Designing a minibinder against a bacterial short-chain dehydrogenase

The target is a bacterial short-chain dehydrogenase with this sequence: MAATLHGHGLVVADGALGRAMARLLLDQAPALAVTITGRTPNPAPDTRRLLQQAPDRLAYSVLDLCRDEQLAELGTHLDRLDRPLRLVFNASGWLHGPARYQTPEKRLAALQRSALRQSFAVNAWGPVLLAQAVEPVLKRSGQAWFASLSARVGSIGDNHLGGWYSYRAAKAAQNQLLKTVALEWRRTMPGVCVACLHPGTTDSPLSKPFQARVPPARLFTPDFSAAALLGVLLGLTPQDSGGFWAWDGQPVPW

The starting binder is a 66-residue, two-helix minibinder: MDELLKEVEKLREKAFKAYLKALKEGDKEAMKKAFRAYDILNALVRKLKKEKEKEEEEEEEEEEED

This is the structural model for those sequences.
């Protein structure tokens, strides 16, 4: 299944899971060229090492999902490639930052407007604006997958614990936005499958502060998470477009 | 503990490689089997690492008391 992928793949964000997905695509799909993005003009050391391992198949582009001009530049770059865009995997996410007030909220009283804006900008608006930016290339590409990392905590139906107001709301908003994209694309680009994916808890800087409460069997390596998610994604057909799936292939309630 | 952990990690890697082979071939049943094997081995690796960390903390506490 993965071995038959050809054309171009886009991995947005070069954190642990994004790098793992790019590495996986290069290994699993020999006819696929891959672009991985990062927010900085020069790739971070781990990304640079990956680029050096596959210089003829892996390219780096600068992309901050919060920067409209960079989204436009990405769209133009992809449009210039004489290859169909087969897979878009958005691995971006924001849960916490270095400032003290950028931790996930434990109570309503801790909610800040700035935290809501930041979480929505990266986790909700970024993915749908990415979809907008790649739409012209996807339209001429035929069969393709557009996947974006979501989270089980973004499920309203599964929300029993509460807390994390900004992140839960932003991921729920992403789910609604991408579901709506999927419905439109069903008419205009019926070969494209849109998926929101819950990766489980992946061992990475994003999850590190919160891992103590994760059951041992549910803390995954980035390589395993990427492989599980790719397996789920490639098993989806256009009829599945607009779904919310976990790493184990089970649907996640909205 | 170190030697046992290394051997279990090797087995986990073998399960992961089996999963990757099945994924490449599109063999859904092999994917399920390899996934289950990886899941079991990963849980064991995580438990063994947690036990190793506990032993190291106890040794450091004993050294500080001396």
């Amino acid at each position: 299944m993965a071995a038959t992928l050809h054309g171009h793949g886009l991995v947005v964000a070069d954190g642990a899971l994004g790098r793992a997905m790019a590495r996986l695509l290069l290994d699993q799909a020999p006819a696929l060229a891959v672009t991985i993005t990062g927010r900085t003009p020069n790739p971070a050391p781990d990304t640079r090492r990956l680029l050096q391992q596959a210089p003829d198949r892996l390219a780096y582009s600068v992309l901050d999902l919060c920067r409209d001009e960079q989204l436009a530049e990405l769209g133009t770059h992809l449009d210039r490639l004489d290859r169909p865009l087969r897979l878009v995997f958005n691995a971006s996410g924001w849960l916490h930052g270095p400032a003290r007030y950028q931790t996930p909220e434990k109570r309503l009283a801790a909610l800040q407007r700035s935290a809501l804006r930041q979480s929505f900008a990266v986790n909700a608006w970024g993915p749908v604006l990415l979809a907008q930016a790649v739409e012209p290339v996807l339209k001429r590409s035929g069969q393709a997958w557009f996947a974006s990392l979501s989270a089980r905590v973004g499920s309203i139906g599964d929300n029993h614990l509460g807390g994390w107001y900004s992140y839960r709301a932003a991921k729920a908003a992403q789910n609604q936005l991408l579901k709506t994209v999927a419905l439109e694309w069903r008419r205009t680009m019926p070969g494209v499958c849109v998926a929101c994916l819950h990766p489980g808890t992946t061992d990475s800087p994003l999850s590190k502060p919160f891992q103590a409460r994760v059951p041992p069997a549910r803390l995954f390596t980035p390589d395993f998470s990427a492989a599980a998610l790719l397996g789920v994604l490639l098993g989806l057909t256009p009829q599945d477009s607009g779904g919310f799936w976990a790493w184990d292939g089970q649907p996640v309630p909205w | 503990m170190d030697e046992l952990l290394k051997e279990v990690e090797k087995l986990r890697e073998k399960a992961f490689k089996a999963y990757l082979k099945a994924l490449k071939e599109g063999d859904k049943e092999a994917m399920k089997k390899a996934f289950r094997a990886y899941d079991i081995l990963n849980a064991l690796v995580r438990k063994l690492k947690k036990e190793k960390e506990k032993e190291e903390e106890e040794e450091e506490e004993e050294e500080e008391e001396d």

The site centers on the target's helix carrying Asp223, Phe224, Ala227 and Ala228, together with the preceding stretch from Pro216 to Thr221. Trp247 and a patch near the N-terminus, including Met1 and Gln28, border it. The binder's first helix lays Phe16 and Tyr19 against the target helix and reaches the N-terminal patch with Leu20 and Lys24. Its second helix covers target Phe224 with Phe35 and Tyr38, then runs along the preceding stretch with Asp39, Asn42, Ala43 and Arg46.

Every structure and binding outcome here is a computational prediction, not a measurement. Each variant is compared with the parent sequence, meaning the best design up to that point, and mutations are always in the binder.

Glu64→Asp is predicted to be harmless, with no real gain either. The position lies in the acidic tail of the second helix, and neither side chain makes a lasting contact with the target. The starting design remains the parent sequence.

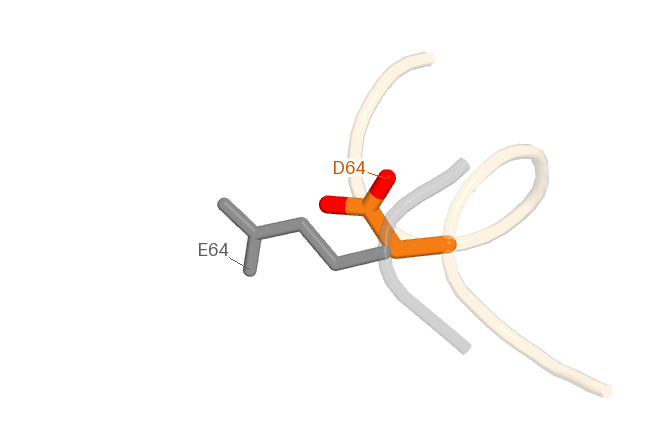
Glu64→Asp, with no target residue near enough to draw; close-ups show old side chains in gray, new ones in orange and target residues in blue. Each close-up shows one of several predicted models, with close polar atoms joined by dashes; a bond that most other predictions lack is treated as absent in the text.

Glu9→Lys + Tyr19→Trp + Glu53→Lys is predicted to be very harmful, and no reliable binding arrangement emerges. Of the three original residues, only Tyr19 touches the target, resting on Ala227 and Ala228. A larger indole may not fit against that helix face, but two charge reversals accompany it, so the cause is unresolved. None of the three is kept.

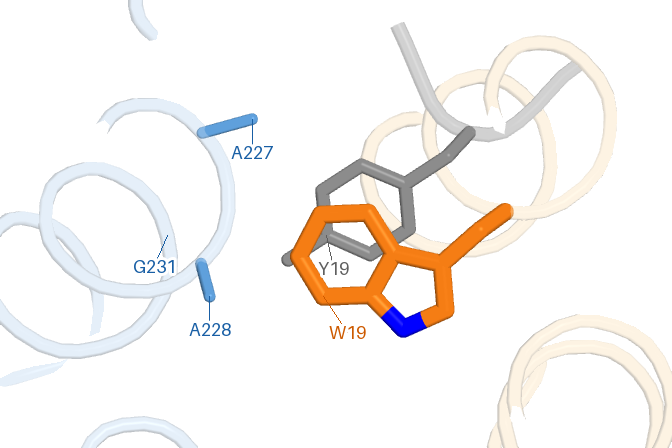
Tyr19→Trp beside target Ala227, Ala228 and Gly231.

With Tyr19→Phe + Tyr38→Trp + Asp39→Asn, predicted affinity rises. Phe19 keeps the target's two alanines and adds Phe224. Trp38 gives up the tyrosine's hydrogen bond to target Thr221, but lies against Phe220, Thr221 and Phe224. Asn39 loses the salt bridge to target Arg218 and touches Ala217 instead. Elsewhere, binder Leu23 reaches target Ala227 and binder Arg46 reaches Asp203, while two hydrogen bonds to target Gln28 disappear.

Broader nonpolar burial around Phe224 plausibly outweighs the lost polar bonds, although no single mutation can take the credit. This variant becomes the parent sequence.

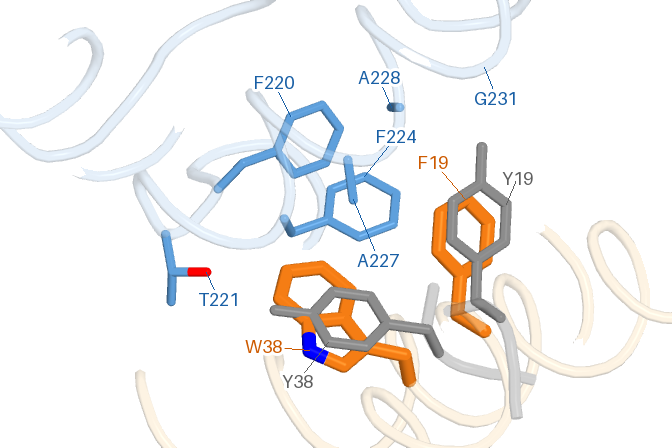
Tyr19→Phe and Tyr38→Trp with target Phe220, Thr221, Phe224, Ala227, Ala228 and Gly231.

Lys24→Arg + Asn42→Thr + Arg46→Lys is predicted to destabilize the complex severely. The binder docks differently, losing the backbone hydrogen bond from Lys24 to target Met1, the bond from Asn42 to the backbone of target Leu219, and the salt bridge from Arg46 to target Asp203. Arg24 and Lys46 find no lasting partners, and Thr42 only grazes target Asp27. These substitutions look conservative, but hydrogen bonds depend on reach and geometry, and disturbing three anchors together may be too much. The variant is dropped.

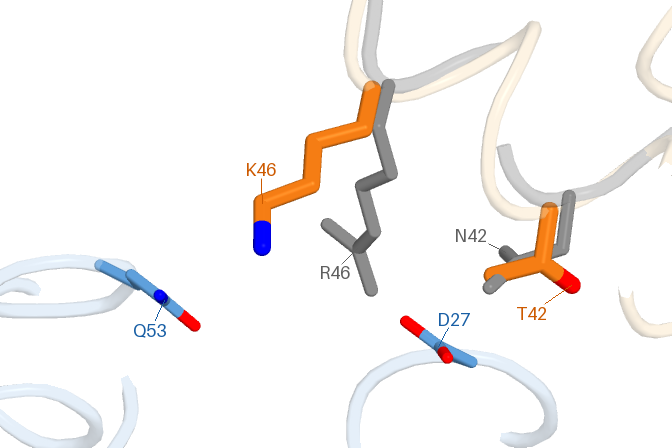
Arg46→Lys and Asn42→Thr in superimposed designs, with target Asp27 and Gln53.

For Leu20→Asn + Trp38→Val + Ala43→Phe, predicted affinity falls sharply, and the binder has no dependable placement. In the parent sequence, Leu20 brushes target Leu24, Asp27, Gln28 and Ala227, Trp38 covers the patch around Phe220, and Ala43 sits against Pro216 and Ala217. Valine would remove much of that cover, while phenylalanine adds bulk at a close approach. This variant cannot separate those effects from the polar change at position 20, and it is set aside.

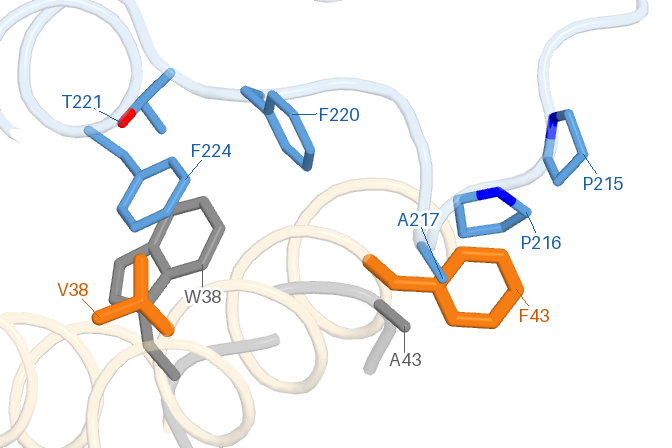
Trp38→Val and Ala43→Phe overlaid on the parent complex, near target Pro216, Ala217, Phe220, Thr221 and Phe224.

Phe16→Met + Leu20→Thr + Trp38→Tyr is inferior by the score. Met16 retains the phenylalanine's partners, target Asp223, Phe224 and Ala227, and Thr20 rests on Ala227. Tyr38 hydrogen-bonds to both the side chain and backbone of target Thr221 but no longer covers Phe220. The binder also slides, taking its Phe19 off the target's alanines and onto Trp247. The added hydrogen bonds apparently do not compensate for the altered packing, and the parent sequence stands.

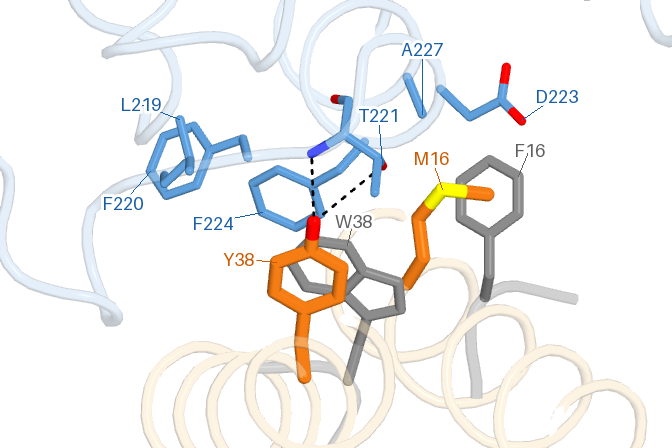
Trp38→Tyr and Phe16→Met with target Leu219, Phe220, Thr221, Asp223, Phe224 and Ala227.

Ala43→Pro is predicted to weaken binding. Proline touches the same target residues, Pro216 and Ala217, but it lacks the amide hydrogen that a helix needs and probably distorts the binder's second helix. In keeping with that, binder Lys47, one turn along, leaves target Pro216. Binder Lys24 also trades its bond to target Met1 for one to Gln28. Alanine stays.

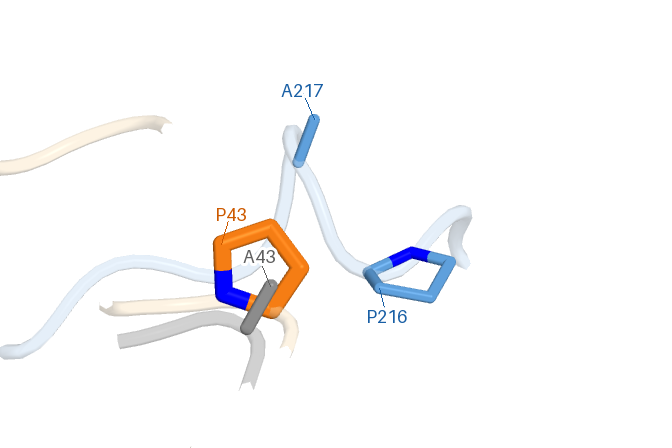
Ala43→Pro next to target Pro216 and Ala217.

Arg12→Phe + Phe35→Gln + Lys50→Leu is predicted to be harmful. Phe12 settles against target Thr221, which the arginine only skimmed, and Leu50 loses the lysine's faint contact with target Ala212. Gln35 still meets target Phe224 and Trp247, but a polar amide is probably a poor partner for those rings. Binder Leu23 gains contacts while Phe19, Asn39 and Arg46 each lose one, so the blame cannot be placed on one position. These mutations are not carried forward.

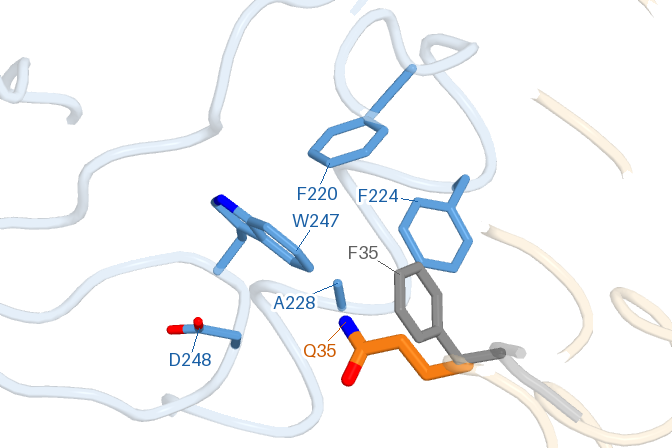
Phe35→Gln among target Phe220, Phe224, Ala228, Trp247 and Asp248.

Ala43→Phe on its own is predicted to destabilize the complex greatly, leaving no credible docking. The alanine's methyl group fits against target Pro216 and Ala217, where there seems to be no room for a ring. This mutation alone could therefore account for the earlier triple variant that contained it, which leaves Leu20→Asn and Trp38→Val unjudged. The parent sequence is unchanged.

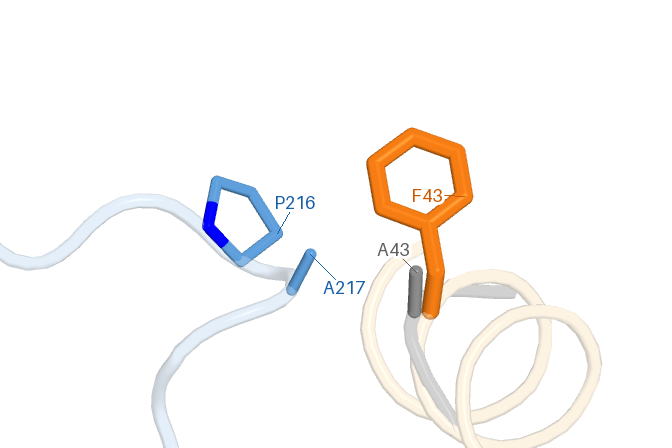
Ala43→Phe facing target Pro216 and Ala217.

Predicted affinity falls with Lys47→Tyr. The lysine lies against target Pro216, presumably using its flexible hydrocarbon stem, whereas the stiffer tyrosine finds no stable contact. Neighboring binder Arg46 also loses its packing against target Asp203. Lysine is retained.

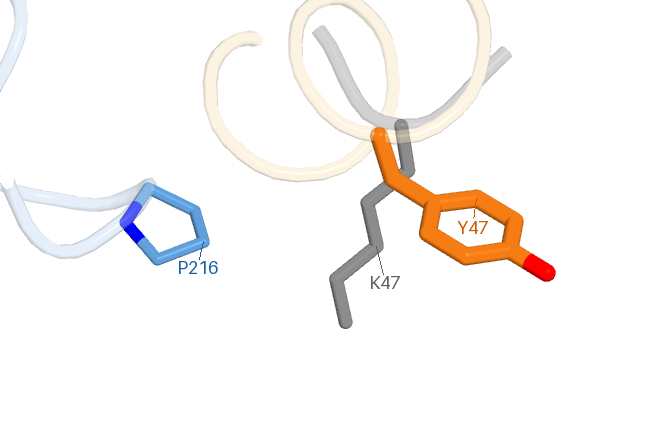
Lys47→Tyr near target Pro216.

Leu20→Tyr is predicted to weaken binding drastically, and no convincing complex forms. Leu20 makes only light contacts, but it sits between target Leu24, Asp27 and Gln28 on one side and Ala227 on the other. A long, rigid ring probably overfills that gap, so light contact need not mean spare room. Leucine remains in the parent sequence.

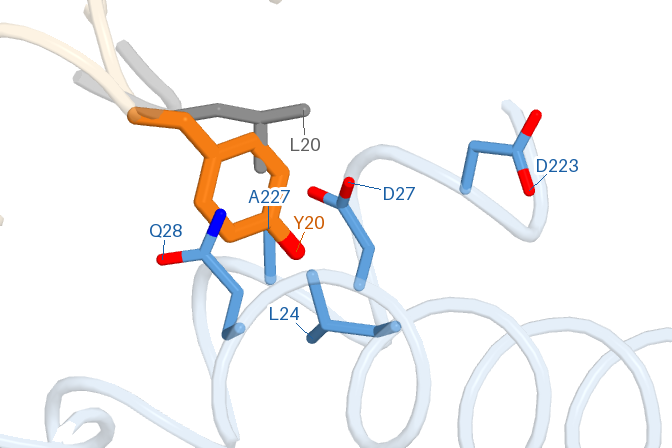
Leu20→Tyr overlaid on the parent complex, with target Leu24, Asp27, Gln28, Asp223 and Ala227.

Phe16→Arg + Leu23→Ser + Gly26→Met is far inferior by the score, again without a trustworthy placement. Phe16 had covered target Asp223, Phe224 and Ala227, and Leu23 had touched Ala227, so charged and polar replacements likely strip the first helix of much of its nonpolar face. Gly26 makes no lasting target contact, though replacing it could strain the turn between the binder's helices. The effects are inseparable, and all three are discarded.

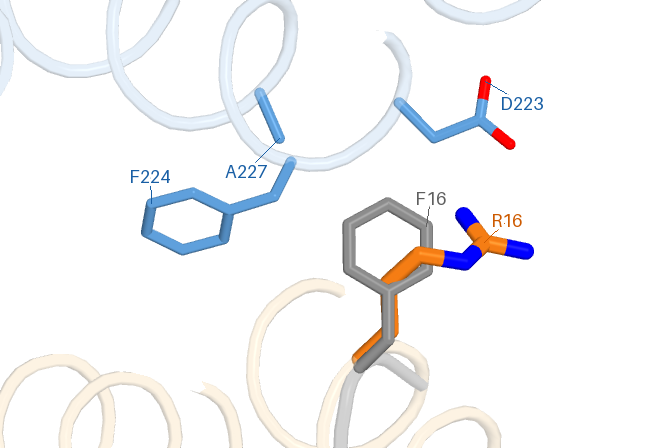
Phe16→Arg overlaid on the parent complex, beside target Asp223, Phe224 and Ala227.

Phe35→Met + Leu41→Tyr + Asp66→Asn is predicted to be helpful. Met35 keeps target Phe224 and Trp247 and extends to Ala228 and Asp248, suggesting that a flexible nonpolar chain follows this surface better than a ring. Binder Leu23 moves from target Ala227 to Leu230 and Gln28, binder Leu20 regains its hydrogen bond to Gln28, and Phe19 and Asn39 each shed a contact. Positions 41 and 66 stay off the target, making methionine the likeliest contributor, though it is not tested alone. All three enter the parent sequence.

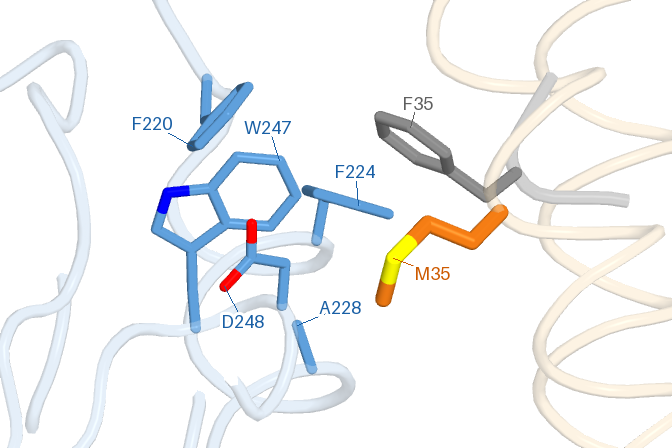
Phe35→Met with target Phe220, Phe224, Ala228, Trp247 and Asp248.

Arg46→Asn is predicted to stabilize the complex. The arginine formed a salt bridge with target Asp203 and lay against Pro216 and Leu219. Asparagine forfeits the bridge, keeps the Pro216 contact, and hydrogen-bonds to the backbones of Pro216 and Leu219. A short amide engaging the main chain plausibly costs less flexibility than a long side chain held in an exposed ion pair. This variant is the new parent sequence.

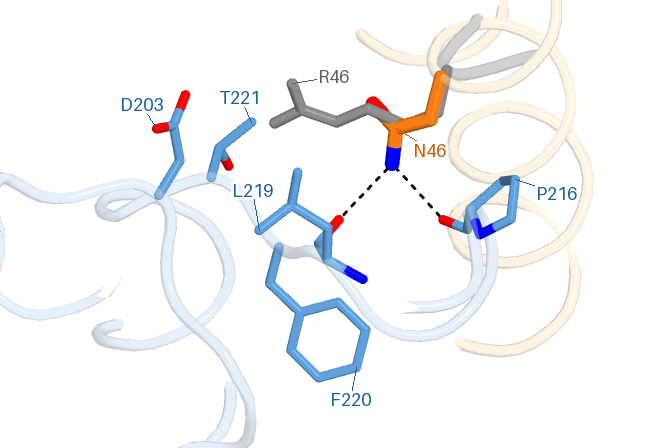
Arg46→Asn with target Asp203, Pro216, Leu219, Phe220 and Thr221.

With Leu23→Arg + Lys24→Gln + Lys28→Gln, predicted affinity drops steeply. The binder adopts another orientation, in which Arg23 bonds to the backbones of target Pro216 and Leu219, far from the leucine's partner, Leu230. Gln24 keeps none of the lysine's contacts with target Met1, Ala3 and Gln28, and binder position 28 is off the interface before and after. Losing the grip at the end of the first helix probably frees the binder to reorient. The variant is not adopted.

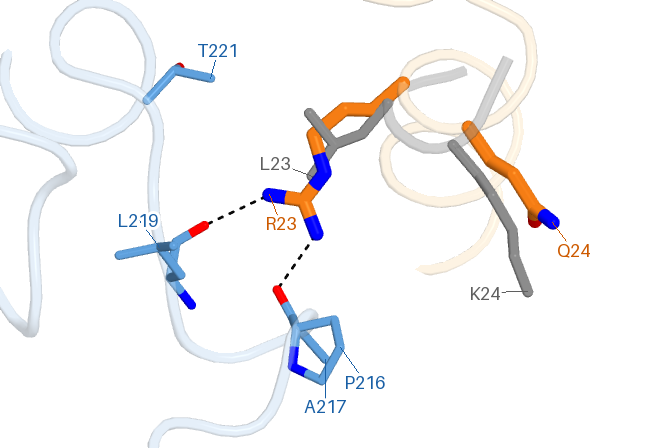
Leu23→Arg and Lys24→Gln in superimposed designs, with target Pro216, Ala217, Leu219 and Thr221.

The best design carries Tyr19→Phe + Phe35→Met + Tyr38→Trp + Asp39→Asn + Leu41→Tyr + Arg46→Asn + Asp66→Asn. It is predicted to bind far better than the starting design, with a confidently modelled interface.

Its sequence is: MDELLKEVEKLREKAFKAFLKALKEGDKEAMKKAMRAWNIYNALVNKLKKEKEKEEEEEEEEEEEN

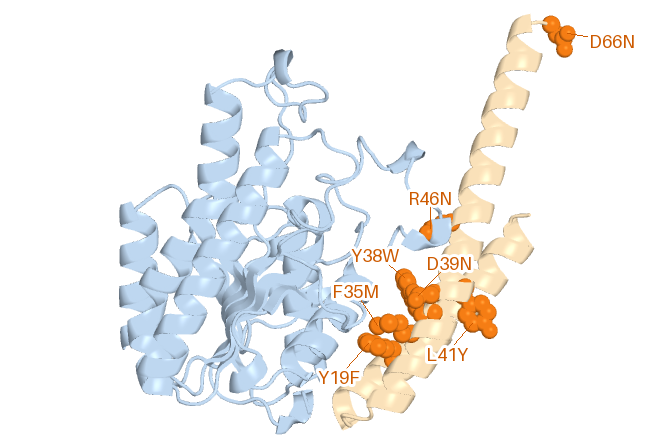
The whole final complex, with the target pale blue, the binder pale orange and side chains that differ from the start as orange spheres.

The predictions favor nonpolar cover around target Phe224: binder Phe16 and Phe19 on the target helix, Trp38 reaching Phe220, and flexible Met35 reaching Trp247. Binder Leu23 and Met31 extend that cover to target Leu230 and Gly231. At one edge, they favor short amides at binder positions 42 and 46 bonding to the target backbone at Pro216 and Leu219, with a small alanine at 43 and lysine at 47. At the other, they favor keeping binder Lys24 against the target's N-terminal patch. The salt bridges to target Arg218 and Asp203 appear dispensable.

The clearest things to avoid are aromatic rings at binder positions 20, 43 and 47, and proline at 43. Polar or charged replacements at 16, 23 and 35, and changes at 24 and 42, also look unfavorable, though that evidence comes only from combined mutations.